Client: The target is a bacterial Activator of Hsp90 ATPase homologue 1/2-like C-terminal domain-containing protein.

Its sequence: MATKHIIWRLHLKSPPKHVFTLLNTAEGRERFWCEKSSETDTGILFEFPNGMKYIGKVYERATDKVFKIDYFHSSVAFELEKNAIGGTDLTLTNSRVSNDEYEQMKAGWVSVLLNLKAVADFGIDLRNHDQGKTWDQGYVDN

The starting nanobody: DVQLVESGGGLVQPGGSLRLSCAASESISSDTSMAWYRQGPGEQRELVAVIFSRDDTQYADSVKGRFTISRDNAKNMVYLLMSNLRPEDTAVYYCNRLFPGPWGQGTQVTVSS

The two are predicted to dock like this:
Amino acid sequence: MATKHIIWRLHLKSPPKHVFTLLNTAEGRERFWCEKSSETDTGILFEFPNGMKYIGKVYERATDKVFKIDYFHSSVAFELEKNAIGGTDLTLTNSRVSNDEYEQMKAGWVSVLLNLKAVADFGIDLRNHDQGKTWDQGYVDN
Amino acid sequence: DVQLVESGGGLVQPGGSLRLSCAASESISSDTSMAWYRQGPGEQRELVAVIFSRDDTQYADSVKGRFTISRDNAKNMVYLLMSNLRPEDTAVYYCNRLFPGPWGQGTQVTVSS
């Protein structure tokens, strides 16, 4: 089975502790990543605006440094490093992405990461929250 | 580009059943997530059912328990079995990859007594 690898970097003014909290808590994930999230026996539940749900097993939670989960049968890791201005340099690595889903997953992470920056550094929610205007239908802001 | 052709729609009475088919022009591998969408008159297109790359499935709450998505990769087919149909299921139904490419013509389902 052919797979691909996605890498993105994000420069944040917010310190690693704040960024990690946004990734690692249900309340945090709901601000930028999904409509509803919770912890379950088998992993983190994500509920998306189009009604899709996914439970991702947690591979690693290194406080303020690494958040790594199963995500749609791929692996995504967020690695956080404190930068010179007291903020965060974040590296996203999404491994084992199927060829057929690569282009859309790569673009979807740009949307999620910019939502993360908006929330973390500016307290702004960029998403439209409309069930009919979602990423799977080409809307970059949901 | 994979071309997708939907078929199997028609007029049915409430409580009836239909099986929709989606024929792909190329092989649909098991690592491809496929979905059915529908659009009622004057409405936005909405996601109805998904079959993921590992064959696990998800459904919109409005159809859960009544609709079943499946696929036959050897035949390049995706199916939507609809049972216990209701007037609110009336729509044009489309199949696509979960991260959609170009839309097909769809197939009309009309549920009316």

Consultant: All structures and binding effects here are predictions from modelled interfaces, with nothing measured.

Client: Numbering each chain sequentially, what does p.Gln58Asn in the binder's CDR2 do?

Consultant: It is predicted to bind far better and becomes the incumbent. Like glutamine, asparagine lies against target Lys53 and hydrogen-bonds to its backbone, but it also touches target Met52. Elsewhere, binder Val50 meets Met52, binder Phe52 meets target Tyr54, and binder Asp61 forms a salt bridge with Lys53. The gain may owe more to this broader settling than to the shorter amide itself.

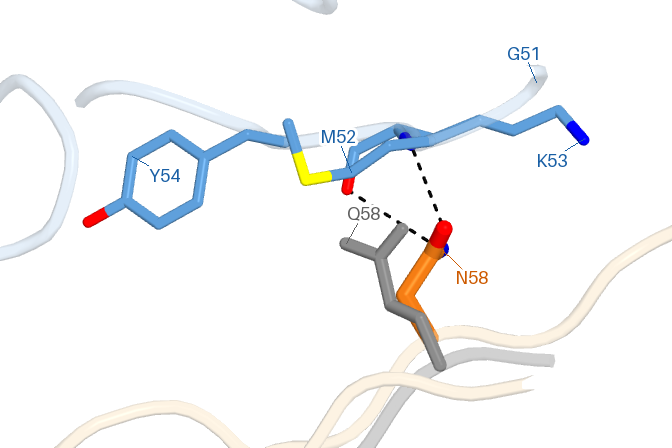
The p.Gln58Asn site, with the old side chain gray, the new one orange, and target Gly51, Met52, Lys53 and Tyr54 blue. These views use one predicted model apiece and draw its polar contacts as dashes; the discussion ignores those that don't recur across predictions.

Client: What about p.Arg54Gly in the same loop?

Consultant: The predicted effect is negative, so arginine stays. It rests against target His73, which glycine hardly reaches. CDR3 gains some contacts, but binder Tyr37 loses its hydrogen bond to target Asp136, and binder Leu47 and Val50 leave target Asn50 and Met52. Removing the long side chain may shift how the whole binder sits.

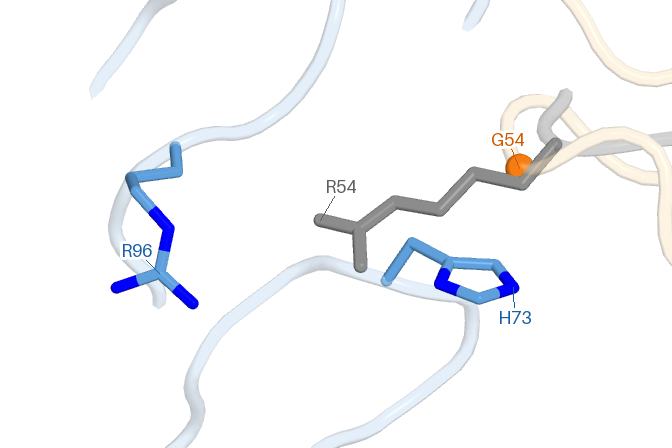
Replacement p.Arg54Gly beside target His73 and Arg96.

Client: And p.Pro100Gly in CDR3?

Consultant: The calculation favors it, and it is carried forward. Proline contacts target Asp136 and Gly138, whereas glycine only grazes Gln104 and Asp136. However, the backbone of binder Ser29 gains a hydrogen bond to target Asp100, and binder Arg45 adds packing and a hydrogen bond with target Gln137. A small, flexible residue may let other regions sit closer.

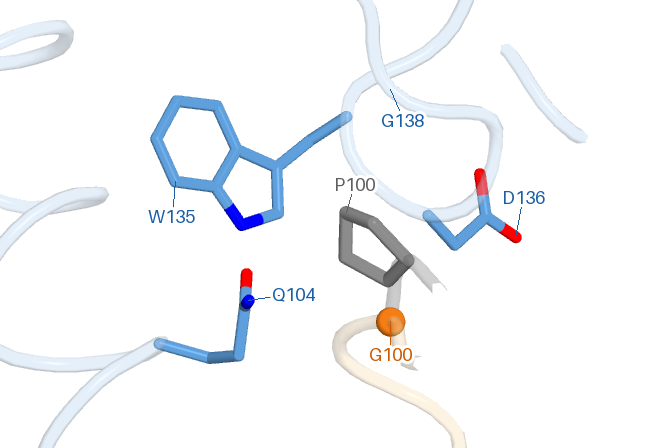
Replacement p.Pro100Gly with target Gln104, Trp135, Asp136 and Gly138.

Client: How does p.Phe52Ile in CDR2 fare?

Consultant: It is predicted to be harmful and is dropped. Phenylalanine lies against target Met52, Tyr54 and Phe72. Isoleucine keeps the aromatic partners but trades Met52 for His73, and binder Leu98 also loses Met52. Despite some new contacts nearby, a branched chain seems to suit this hydrophobic patch less than a flat ring.

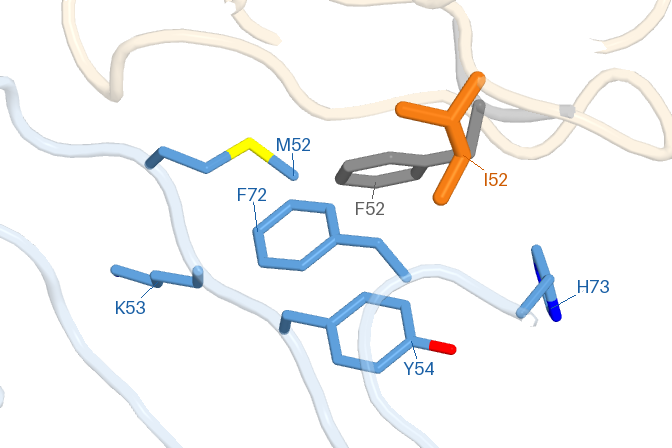
Replacement p.Phe52Ile among target Met52, Lys53, Tyr54, Phe72 and His73.

Client: And p.Phe52Trp at that position?

Consultant: This variant is predicted to be severely damaging, so phenylalanine remains. No reliable bound arrangement emerges, leaving no new contacts to compare. The larger ring may not fit where phenylalanine does, but that is conjecture.

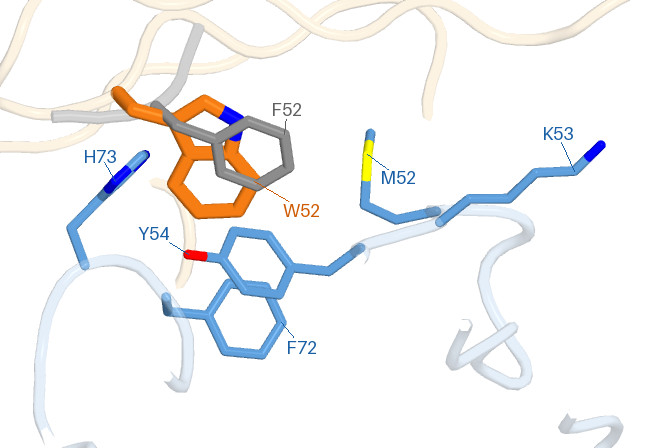
Replacement p.Phe52Trp with target Met52, Lys53, Tyr54, Phe72 and His73.

Client: What happens next door with p.Ser53Ala?

Consultant: It is predicted to be harmless but no improvement, and the incumbent stands. Serine only skims target Phe72 and His73. Alanine settles against His73, while binder Asp56 loses its packing there and binder Trp103 leaves target Gln137. The serine hydroxyl appears dispensable.

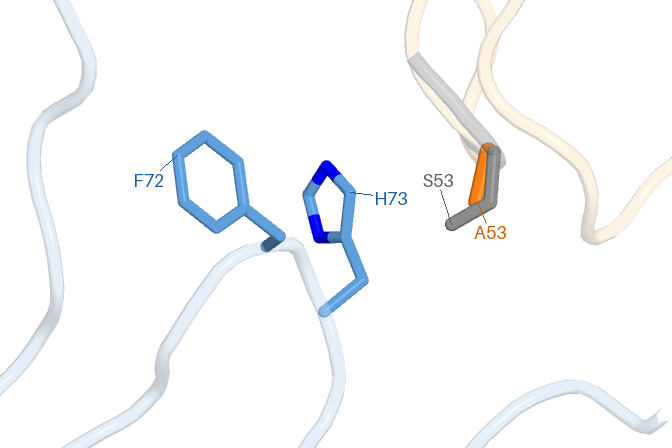
Replacement p.Ser53Ala near target Phe72 and His73.

Client: What does p.Ser29Gln do in CDR1?

Consultant: The predicted effect is neutral, so serine is kept. Both residues hydrogen-bond through their backbone to target Asp100. Glutamine gives up contact with target Met1, leans on Asp100 and hydrogen-bonds to target Ser98. The extra bond may only repay the cost of ordering a longer side chain and displacing water.

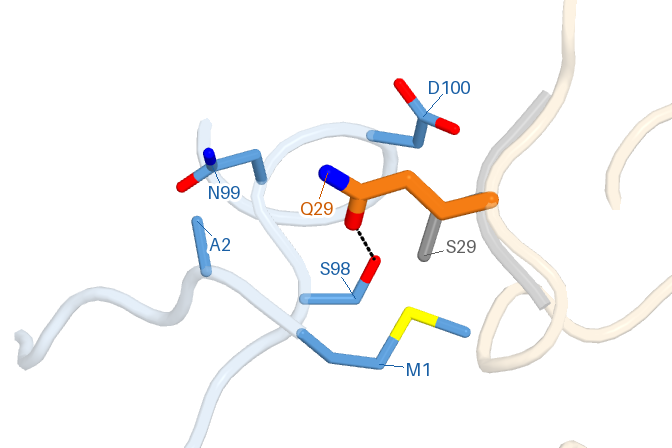
Replacement p.Ser29Gln with target Met1, Ala2, Ser98, Asn99 and Asp100.

Client: How about p.Ser53Thr in CDR2?

Consultant: It is predicted to be tolerated, without displacing the incumbent. Threonine, like serine, just brushes target Phe72 and His73, and it faintly reaches Glu101. Binder Ser29 and Asp31 add hydrogen bonds to target Asp100 and Ser98, respectively; the contacts do not explain why these bring no benefit.

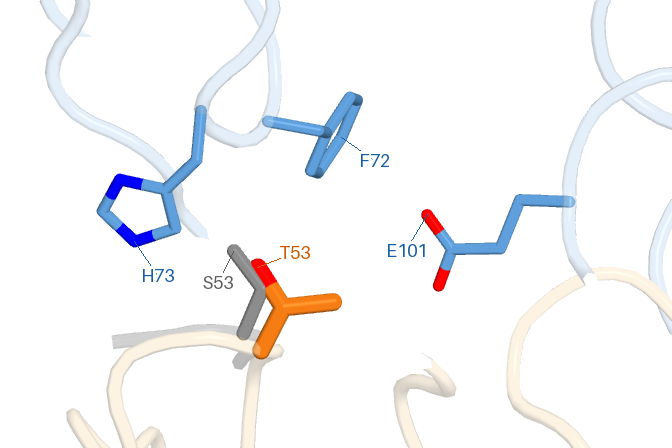
Replacement p.Ser53Thr near target Phe72, His73 and Glu101.

Client: What if p.Asn58Gln restores the starting residue?

Consultant: Predicted binding is about the same, and asparagine stays. Either amide rests on target Lys53 and bonds to its backbone, though binder Asp56 loses packing against target His73 in this variant. The large earlier advantage thus does not reappear with binder Gly100 present. It may depend on context or on variation between modelled poses.

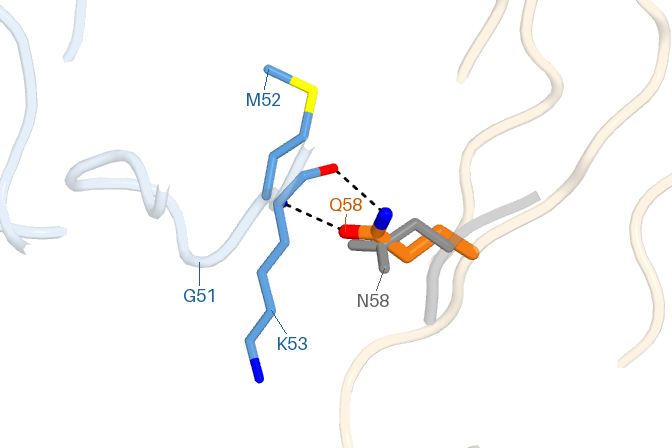
Replacement p.Asn58Gln beside target Gly51, Met52 and Lys53.

Client: What comes of p.Gly100Thr in CDR3?

Consultant: The calculation strongly disfavors it, so glycine is retained. Glycine sits at the fringe of target Gln104 and Asp136, but with threonine the binder cannot be placed with confidence. Branching next to the backbone might restrict the loop, although there are no contacts to confirm this.

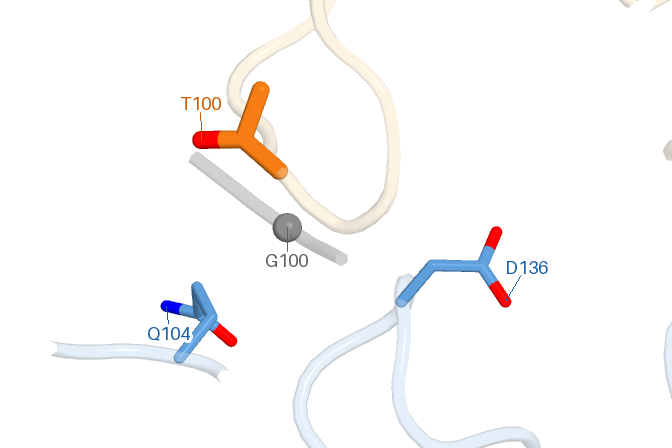
Replacement p.Gly100Thr with target Gln104 and Asp136.

Client: And p.Gly100Leu?

Consultant: This variant is predicted to bind worse and is set aside. Leucine makes fuller contact with target Gln104 than glycine does. Yet binder Thr32 loses packing against target Asp100, while target Gln137 loses a hydrogen bond from binder Arg45 and contact with binder Trp103. As with proline, local contact seems to come at the expense of distant ones.

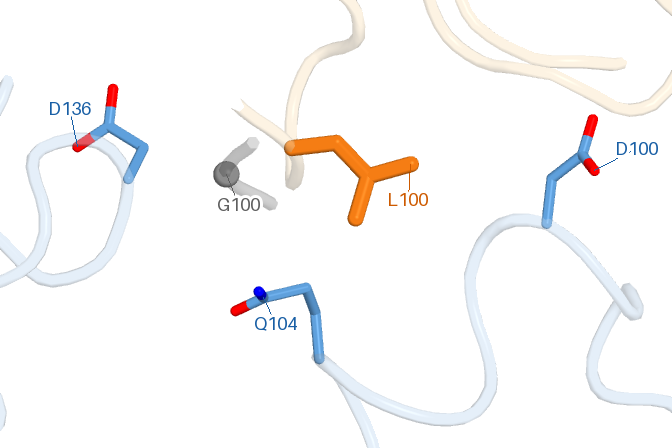
Replacement p.Gly100Leu near target Asp100, Gln104 and Asp136.

Client: How does p.Asp31Met in CDR1 compare?

Consultant: The calculation is essentially indifferent, so aspartate remains. It lies against target Ser98, whereas methionine reaches target Met1 and Thr3, and binder Trp103 loses target Gln137. Since acidic and hydrophobic side chains fare alike, this position seems undemanding.

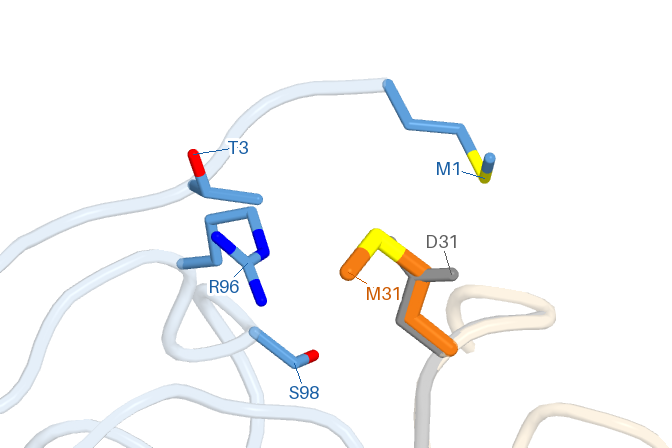
Replacement p.Asp31Met with target Met1, Thr3, Arg96 and Ser98.

Client: What about p.Leu98Ile in CDR3?

Consultant: It is predicted to be advantageous and joins the incumbent. Leucine contacts target Met52. Isoleucine keeps that contact, adds target Phe72 and makes a backbone hydrogen bond to target Trp135. Moving the branch nearer the backbone probably improves the hydrophobic fit and positions the main chain for bonding.

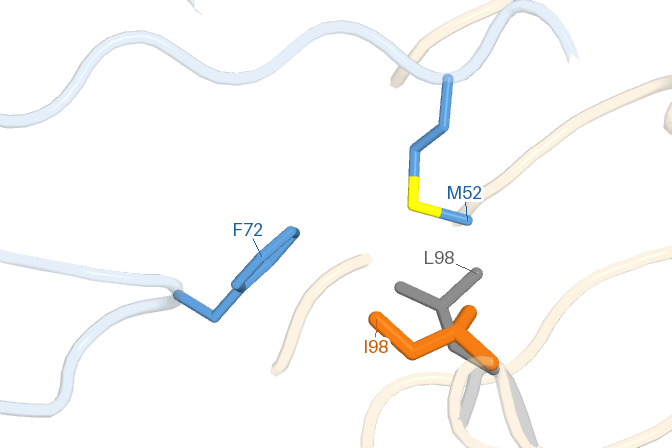
Replacement p.Leu98Ile beside target Met52 and Phe72.

Client: And p.Ile98Lys there?

Consultant: Here the predicted effect is negative, and isoleucine stays. Lysine still touches target Met52 and Phe72 and forms a salt bridge with target Glu101, but the backbone bond to Trp135 disappears. Binder Phe99 trades Phe72 for Trp135, and binder Ser33 adds a hydrogen bond to Glu101. Placing a charge beside a hydrophobic patch may cost more than these gains return.

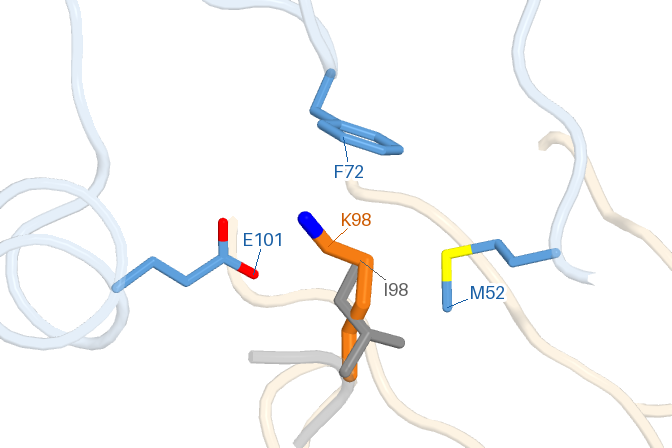
Replacement p.Ile98Lys with target Met52, Phe72 and Glu101.

Client: What does p.Ser29Gln do with binder Ile98 in place?

Consultant: Again it is predicted to be merely harmless, and serine is kept. Glutamine loses target Met1, preserves the backbone bond to target Asp100 and lies against Asn99 and Asp100. It also hydrogen-bonds to the target backbone at Ala2, Asn99 and Asp100. These polar contacts may simply substitute for bonds to water.

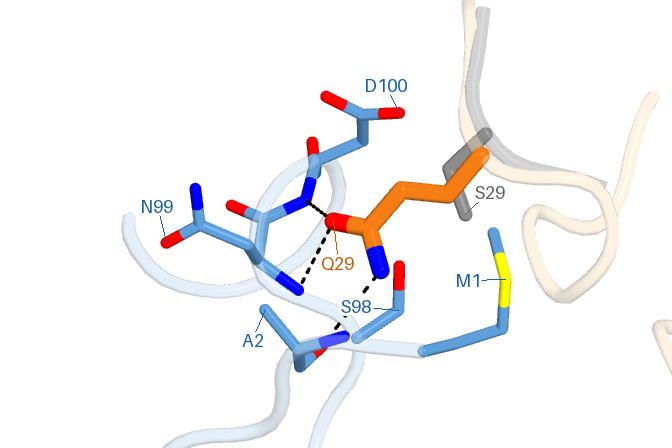
Replacement p.Ser29Gln amid target Met1, Ala2, Ser98, Asn99 and Asp100.

Client: Which design is best overall?

Consultant: The one carrying p.Gln58Asn, p.Leu98Ile and p.Pro100Gly. It is predicted to bind far better than the start, and its interface is modelled with confidence.

Its sequence: DVQLVESGGGLVQPGGSLRLSCAASESISSDTSMAWYRQGPGEQRELVAVIFSRDDTNYADSVKGRFTISRDNAKNMVYLLMSNLRPEDTAVYYCNRIFGGPWGQGTQVTVSS

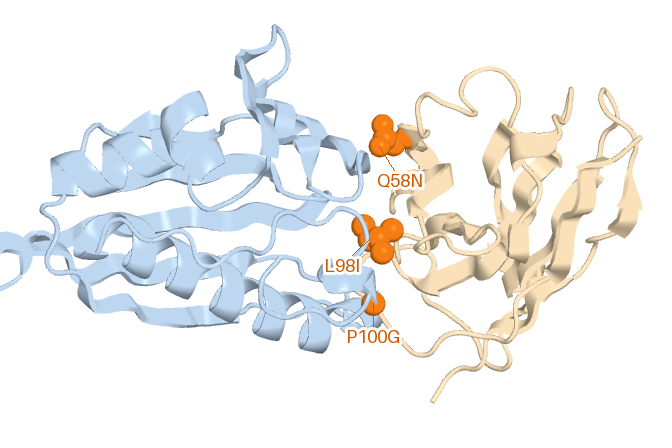
The whole final complex, with the target pale blue, the binder pale orange and side chains that differ from the start as orange spheres.

Client: So what does this target want from a binder?

Consultant: The predictions favor well-fitted hydrophobic residues over target Met52, Tyr54 and Phe72: phenylalanine at binder position 52 and isoleucine at 98, supported by Leu47, Val50 and Phe99. They also favor keeping binder Arg54 against target His73, and glycine at binder position 100. At binder position 58, either amide reaches the backbone of target Lys53, with asparagine's advantage uncertain.

Around these, the modelled hydrogen bonds link CDR1 to target Asp100 and Glu101, and framework Tyr37 and Arg45 to target Asp136 and Gln137, though neither framework residue is tested by replacement. Binder positions 29, 31 and 53 accept the replacements tried without gain.

On the binder, the calculation argues against isoleucine or tryptophan at 52, glycine at 54, lysine at 98, and proline, leucine or threonine at 100. Tryptophan at 52 and threonine at 100 carry the heaviest predicted penalties.